Interviewer: A lone tryptophan sits on a strand at this site, in a CYTH domain-containing protein from an Acidobacteriota bacterium.

The target reads: MAIETEIKLRVDDLEGLRRRLESLRGVLRAARHFEDNYVFDFPDGSTRSRGCLVRIRNAGPKWLLTYKGPAFEAGPFKTREELETELGDGRAALEILCRIGMLLWFRYQKYREEYGVALDGPPEDEVTVALDETPVGSFAELEGSETGIRRVARALGYGDGDFIRDSYYMLYARACRERGESVSHMVFSSRG

The starting minibinder, of 63 residues, reads: NEERVEQLREALQEAKDNGNDDFPKVFFDFFQGFVKTPAYRAMSVDEKLELSEGLKKAFEAAQ

Predicted starting complex, target first:
Amino acid sequence: MAIETEIKLRVDDLEGLRRRLESLRGVLRAARHFEDNYVFDFPDGSTRSRGCLVRIRNAGPKWLLTYKGPAFEAGPFKTREELETELGDGRAALEILCRIGMLLWFRYQKYREEYGVALDGPPEDEVTVALDETPVGSFAELEGSETGIRRVARALGYGDGDFIRDSYYMLYARACRERGESVSHMVFSSRG
Amino acid sequence: NEERVEQLREALQEAKDNGNDDFPKVFFDFFQGFVKTPAYRAMSVDEKLELSEGLKKAFEAAQ
Repeated sequence: MAIETEIKLRVDDLEGLRRRLESLRGVLRAARHFEDNYVFDFPDGSTRSRGCLVRIRNAGPKWLLTYKGPAFEAGPFKTREELETELGDGRAALEILCRIGMLLWFRYQKYREEYGVALDGPPEDEVTVALDETPVGSFAELEGSETGIRRVARALGYGDGDFIRDSYYMLYARACRERGESVSHMVFSSRG
Repeated sequence: NEERVEQLREALQEAKDNGNDDFPKVFFDFFQGFVKTPAYRAMSVDEKLELSEGLKKAFEAAQ
């Protein structure tokens, strides 16, 4: 059982942020790759109402099954229990969830690139910085200890006031509302 | 499969007309019947995901 702590940052200049990560001696952990995410729930929404998430993710050559528990306490950081395992056959897993009566609730796509950033701090404060390109904008996710996250965010030019707890679903739904569009899935254009 | 989505809509409407508000059970019974069929087993994963979207919308509209 693992506990994850993270925040999102909105990024106006993704290439500039990439250069900043490199200047801070960030170590590339995952090259830019496509992620296709399938979030499932039961028809009555019971997984969401319990504050939980069940997701199958295709990330490059890998397929991952993820459970996230309810977010701990309020505050700028989002902290949740996370269980994750690699799947031998992700499409079979999609079918398994369908067969037991779960429904595809939200599909979202992004391109992700990941860095490890330590800033000469102790190993327990190393932060994973993910650079995300999504249909509704560019974001960074910082995952690590609260201390590490604040230190790395500050080095990247961000403060606590910039921290976003919202899920991609909430960000997408807000963008839809602002554009006068119905909420569906956050996916790139199939021919774009 | 639009026919299956319409069948779910009909089942939910019949339940509502009879004063049965247990829509999750109506869905479960409907789906357990369908998942056993050769037609369902012949569907690709992509077809099952598309059906899932239609069933979700029908379920949400009934509430």

What surrounds that tryptophan?

Designer: Target Trp105 follows Leu103 and Leu104, with Tyr38 and Phe40 on another strand. A helix carries Leu94, Glu95, Cys98 and Arg99, while loops supply Pro43, Asp44, Gly101 and His185. All structures and outcomes here are computed, not measured, so real binding may differ.

Interviewer: The first trial changes the binder's second helix: Phe27 to Val and Phe31 to Trp. What happens?

Designer: The calculation has no real preference, so the start remains the working design. Val27 keeps target Pro43 but loses Leu103. Trp31 picks up Leu103 and hydrogen bonds to the backbone of Cys98 and Met102, so gains and losses may cancel.

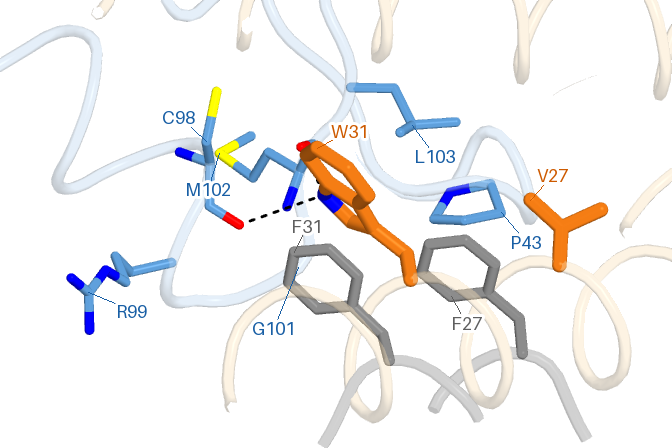
Phe27 to Val and Phe31 to Trp near target Pro43, Cys98 and Leu103, with old side chains gray, new ones orange and target residues blue. Throughout, dashed lines are the polar contacts of just the one model drawn; the text follows the consensus of the predictions, so the two can differ.

Interviewer: What about Leu49 to Asn with Leu55 to Tyr, in the fourth helix?

Designer: The calculation strongly disfavors them, and finds no reliable binding arrangement. Leu49 lies against target Tyr38 and Phe40, where a polar amide probably fits poorly. Leu55 only grazes Leu103, but its replacement could also contribute.

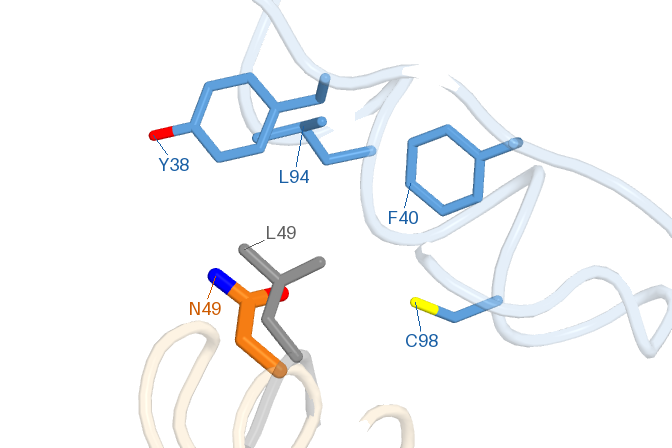
Leu49 to Asn, overlaid on the earlier pose beside target Tyr38 and Phe40.

Interviewer: And Val45 to Gly, in the same helix?

Designer: It is strongly disfavored, with no dependable placement of the binder. Val45 rests on target Leu94 and Glu95. Glycine removes that nonpolar contact and may also loosen the helix.

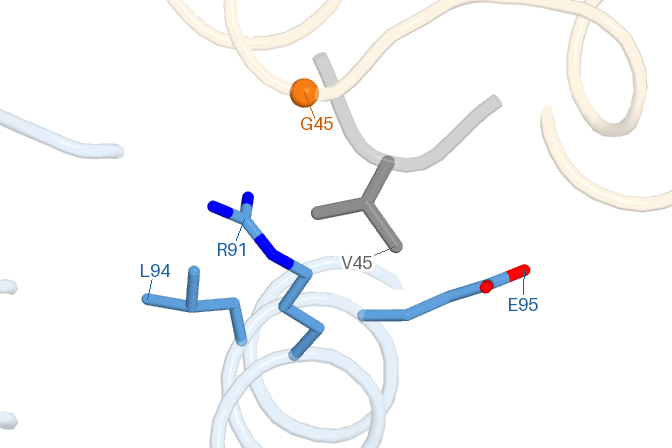
Val45 to Gly near target Arg91, Leu94 and Glu95.

Interviewer: How does Arg41 to Lys fare, in the third helix?

Designer: It comes out about level and is not kept. Both side chains are positive and only brush target Arg99, while small contacts come and go elsewhere.

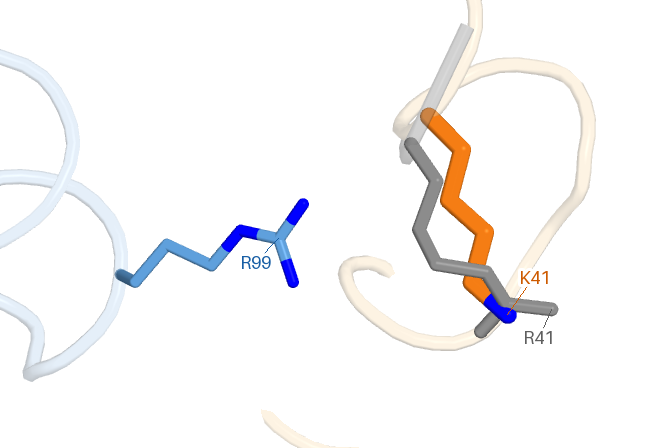
Arg41 to Lys beside target Arg99.

Interviewer: What does Phe31 to His do?

Designer: This mutation is strongly favored by the calculation and enters the working design. Phe31 leans on target Cys98, Arg99 and Gly101. His31 stays against Gly101 and hydrogen bonds to the backbone of the other two. A compact polar ring plausibly suits the end of a helix, where backbone carbonyls lack partners.

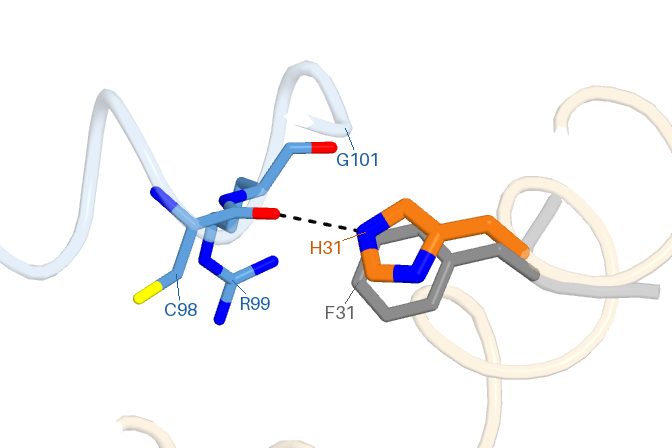
Phe31 to His near target Cys98, Arg99 and Gly101.

Interviewer: Next, Ser52 to Val and Leu55 to Trp, in the fourth helix?

Designer: The pair is heavily disfavored. Both positions still touch target Leu103, but valine cannot make the serine's hydrogen bond to the Leu104 backbone. The binder also shifts, and His31 loses its backbone bonds. Either mutation could be responsible.

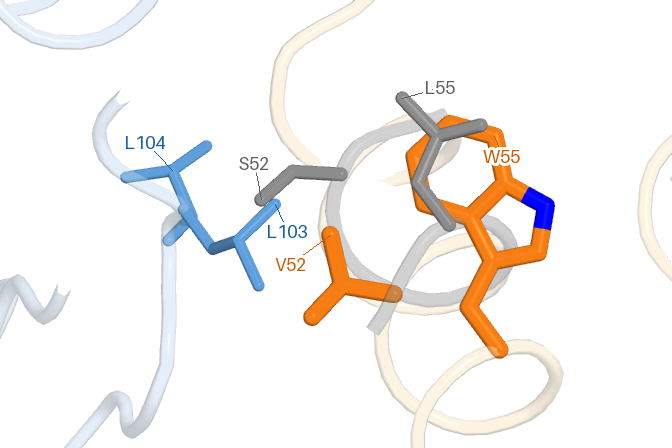
Ser52 to Val and Leu55 to Trp by target Leu103 and Leu104.

Interviewer: Asp46 to Ala with Phe59 to Tyr, toward opposite ends of that helix?

Designer: The calculation strongly disfavors these. Tyr59 keeps the contacts with target Pro43 and Asp44, but Ala46 gives up a salt bridge to Arg91. Binder His31 and Lys56 each lose a hydrogen bond to the target backbone too, so the cost may be spread out.

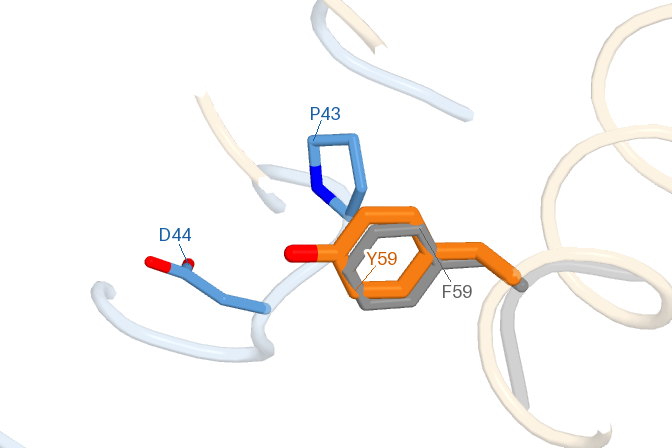
Phe59 to Tyr against target Pro43 and Asp44.

Interviewer: What about Val45 to Ile and Asp46 to Pro?

Designer: They are strongly disfavored. Ile45 keeps target Leu94 and adds Glu95, but Pro46 cannot pair with Arg91, and His31 loses its bond to Arg99. The missing salt bridge is a recurring suspect, though neither trial isolates it.

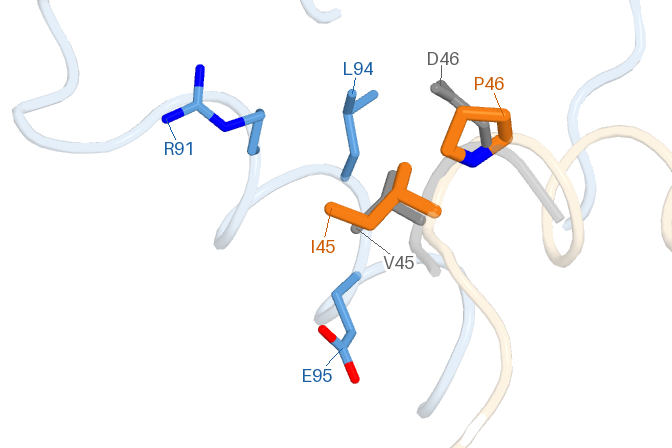
Val45 to Ile and Asp46 to Pro near target Arg91, Leu94 and Glu95.

Interviewer: And Val45 to Leu with Phe59 to Leu?

Designer: The calculation is indifferent, and neither is kept. Leu45 extends beyond target Leu94 to Arg91 and Glu95, while Leu59 holds Pro43 but loses Asp44. Position 45 evidently has room for a larger nonpolar side chain.

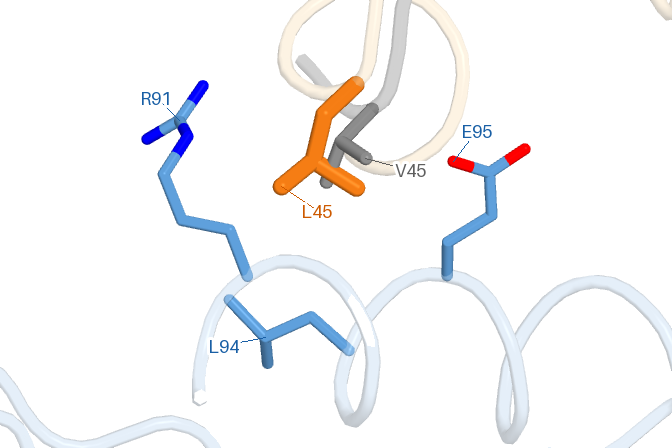
Val45 to Leu beside target Arg91, Leu94 and Glu95.

Interviewer: How about Arg41 to Ile with Lys48 to Arg?

Designer: That combination is strongly disfavored. Ile41 loses a marginal touch on target Arg99. Arg48, like the lysine, forms a salt bridge with Glu95 while sitting near the similarly charged Arg99. The contacts don't explain so large a drop.

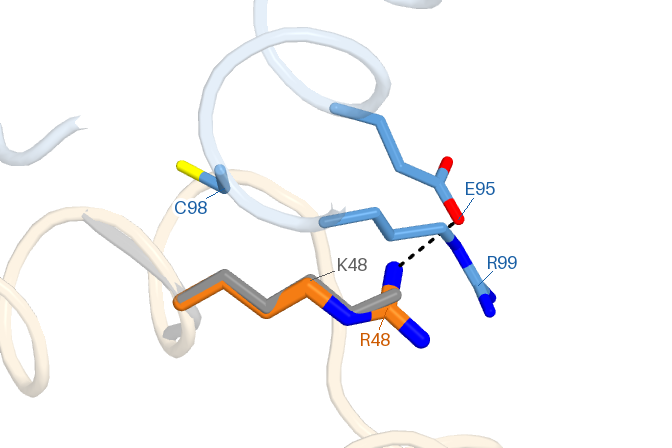
Lys48 to Arg near target Glu95, Cys98 and Arg99.

Interviewer: What comes of Phe28 to Tyr, in the second helix, with Leu49 to Phe?

Designer: The calculation favors them, and both join the working design. Phe28 has no consistent partner, whereas Tyr28 lies on target Phe42, Pro43 and Asp44. Phe49 keeps Tyr38 and Phe40 and adds Leu94, Cys98 and Leu104, seemingly filling that nonpolar patch better. The binder shifts, so His31 trades its backbone bonds for contact with Pro43, and binder Gln32 bonds to the Gly101 backbone. The two mutations share the credit.

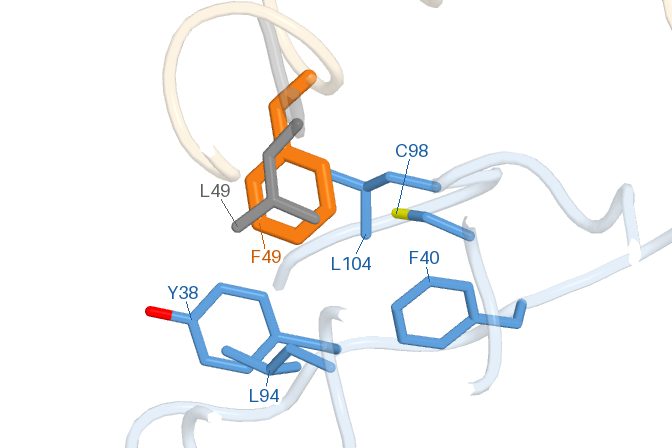
Leu49 to Phe among target Tyr38, Phe40, Leu94, Cys98 and Leu104.

Interviewer: Then Lys48 to Arg with Glu53 to Arg?

Designer: These are strongly disfavored, leaving no credible model of the complex. In the working design, Lys48 pairs with target Glu95 and Glu53 hydrogen bonds to His185. Arginine may crowd position 48, and it reverses the charge at 53, but the effects can't be separated.

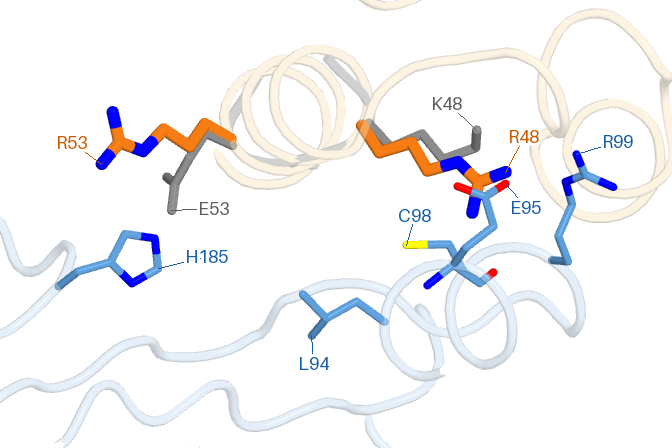
Lys48 to Arg and Glu53 to Arg, overlaid on the earlier pose near target Glu95, Arg99 and His185.

Interviewer: What does Arg41 to Lys do in this working design?

Designer: Here the calculation strongly disfavors it, and cannot place the binder with confidence. Arg41 now rests against target Arg99 despite their like charges. Arginines can stack their flat ends, which lysine cannot, but that is only a guess at why a once neutral mutation matters.

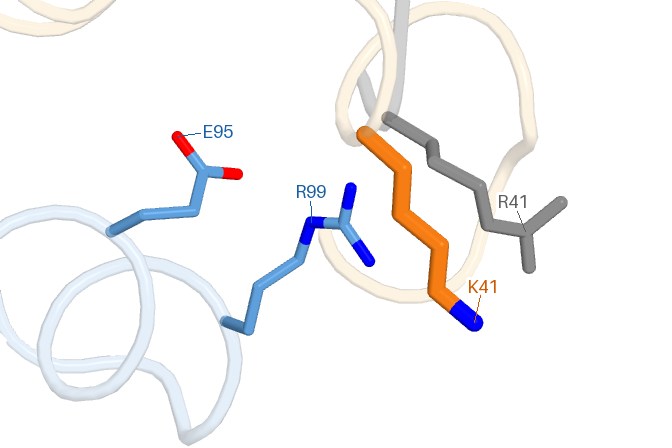
Arg41 to Lys, overlaid on the earlier pose near target Glu95 and Arg99.

Interviewer: And Arg41 to Gly with Glu53 to His?

Designer: They are neither favored nor disfavored, and are not adopted. Gly41 hardly reaches target Arg99, though binder Val35 now touches it. His53 exchanges the bond to His185 for contact with Ser184. So the arginine is dispensable here, and lost stacking alone cannot explain the lysine result.

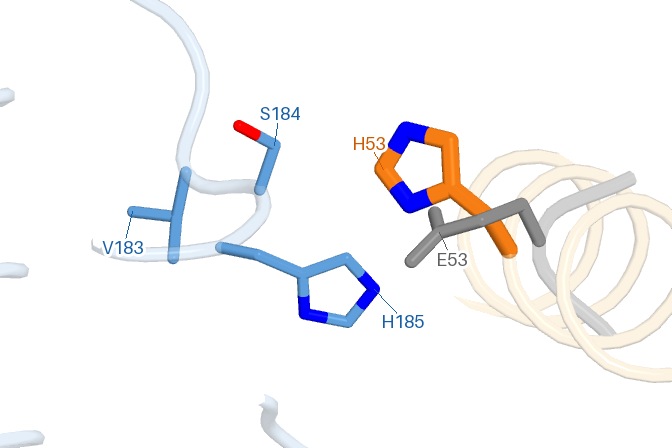
Glu53 to His beside target Val183, Ser184 and His185.

Interviewer: How do Ser52 to His and Glu53 to Asp fare?

Designer: The pair is favored by the calculation and carried forward. Ser52 by now only skims target Leu103 and Leu104, whereas His52 lies on Leu103 and hydrogen bonds to the Leu104 backbone. Asp53 keeps the His185 bond with a shorter side chain. Regaining the strand contact may be what helps, though neither mutation is tested alone.

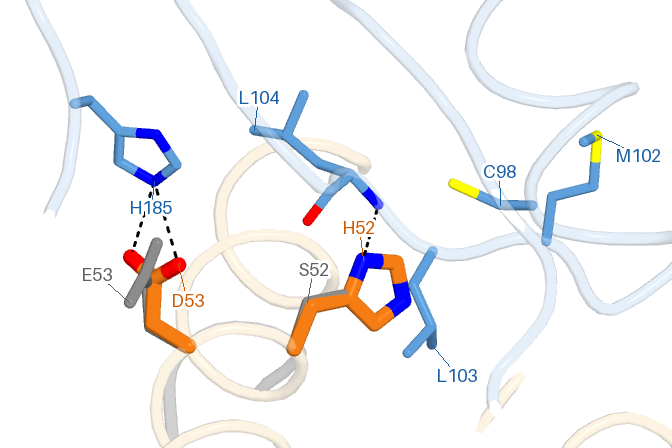
Ser52 to His and Glu53 to Asp near target Leu103, Leu104 and His185.

Interviewer: What about His31 to Phe, restoring the original residue?

Designer: The calculation sees little difference, so histidine stays. Both rings touch target Pro43, Gly101 and Leu103. Histidine's earlier advantage probably depended on backbone bonds that the shifted binder no longer makes.

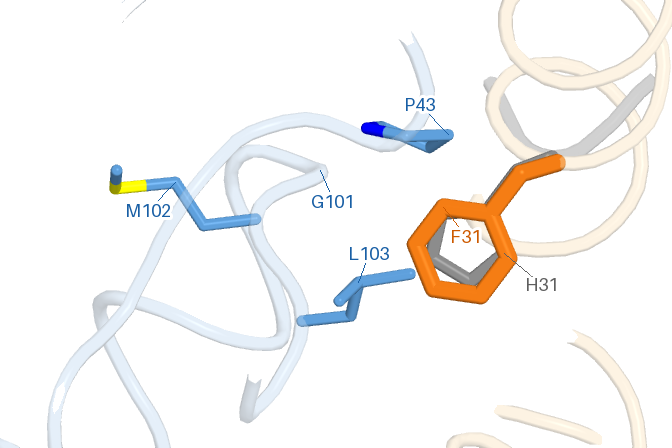
His31 to Phe among target Pro43, Gly101, Met102 and Leu103.

Interviewer: And Val45 to Asn?

Designer: It is strongly disfavored, with no trustworthy pose. Asparagine is close to valine in size but polar, which suggests that the contact with target Leu94 and Glu95 depends on a nonpolar surface.

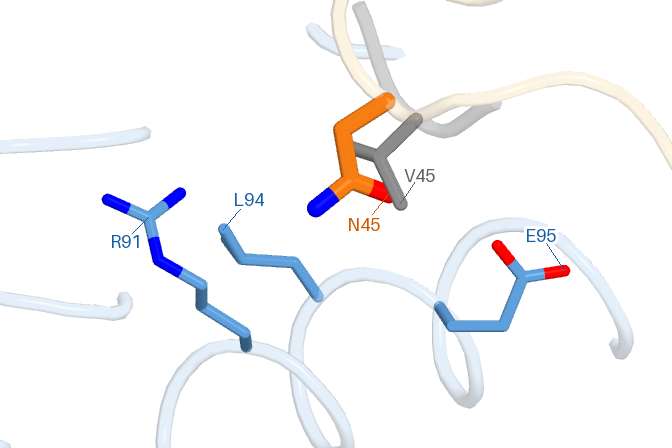
Val45 to Asn, overlaid on the earlier pose near target Arg91, Leu94 and Glu95.

Interviewer: Which design comes out best overall?

Designer: The one carrying Phe28 to Tyr, Phe31 to His, Leu49 to Phe, Ser52 to His and Glu53 to Asp. The calculation strongly favors it over the start and is confident about its interface.

Its sequence is: NEERVEQLREALQEAKDNGNDDFPKVFYDFHQGFVKTPAYRAMSVDEKFELHDGLKKAFEAAQ

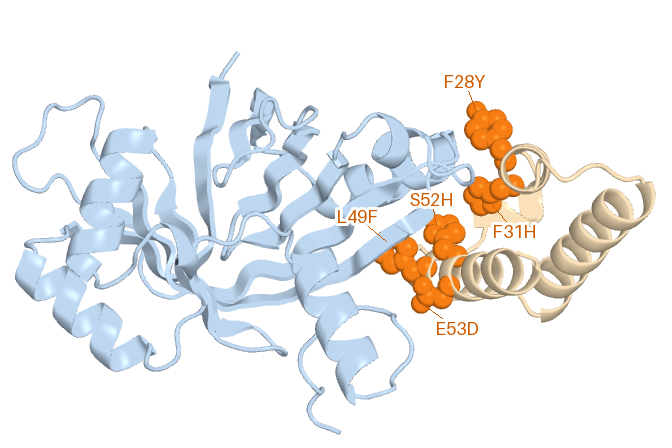
The final complex, with the target pale blue, the binder pale orange and the changed side chains as orange spheres.

Interviewer: What does this target want from a binder?

Designer: The predictions favor nonpolar side chains at binder positions 45 and 49: valine or leucine against target Leu94, and phenylalanine against Tyr38 and Phe40. They favor rings at 27, 28 and 31 around target Pro43, with histidine at 31 preferred when it can reach the backbone of Cys98 and Arg99. Polar contacts complete the best design: binder His52 and Lys56 bond to the backbone of the Leu104 strand, Lys48 pairs with Glu95, and Asp53 bonds to His185.

They argue against glycine or asparagine at 45, and against lysine at 41 in the shifted pose. Asparagine at 49, arginine at 48, valine at 52 and losing Asp46 are also suspect, though each is seen only alongside another mutation.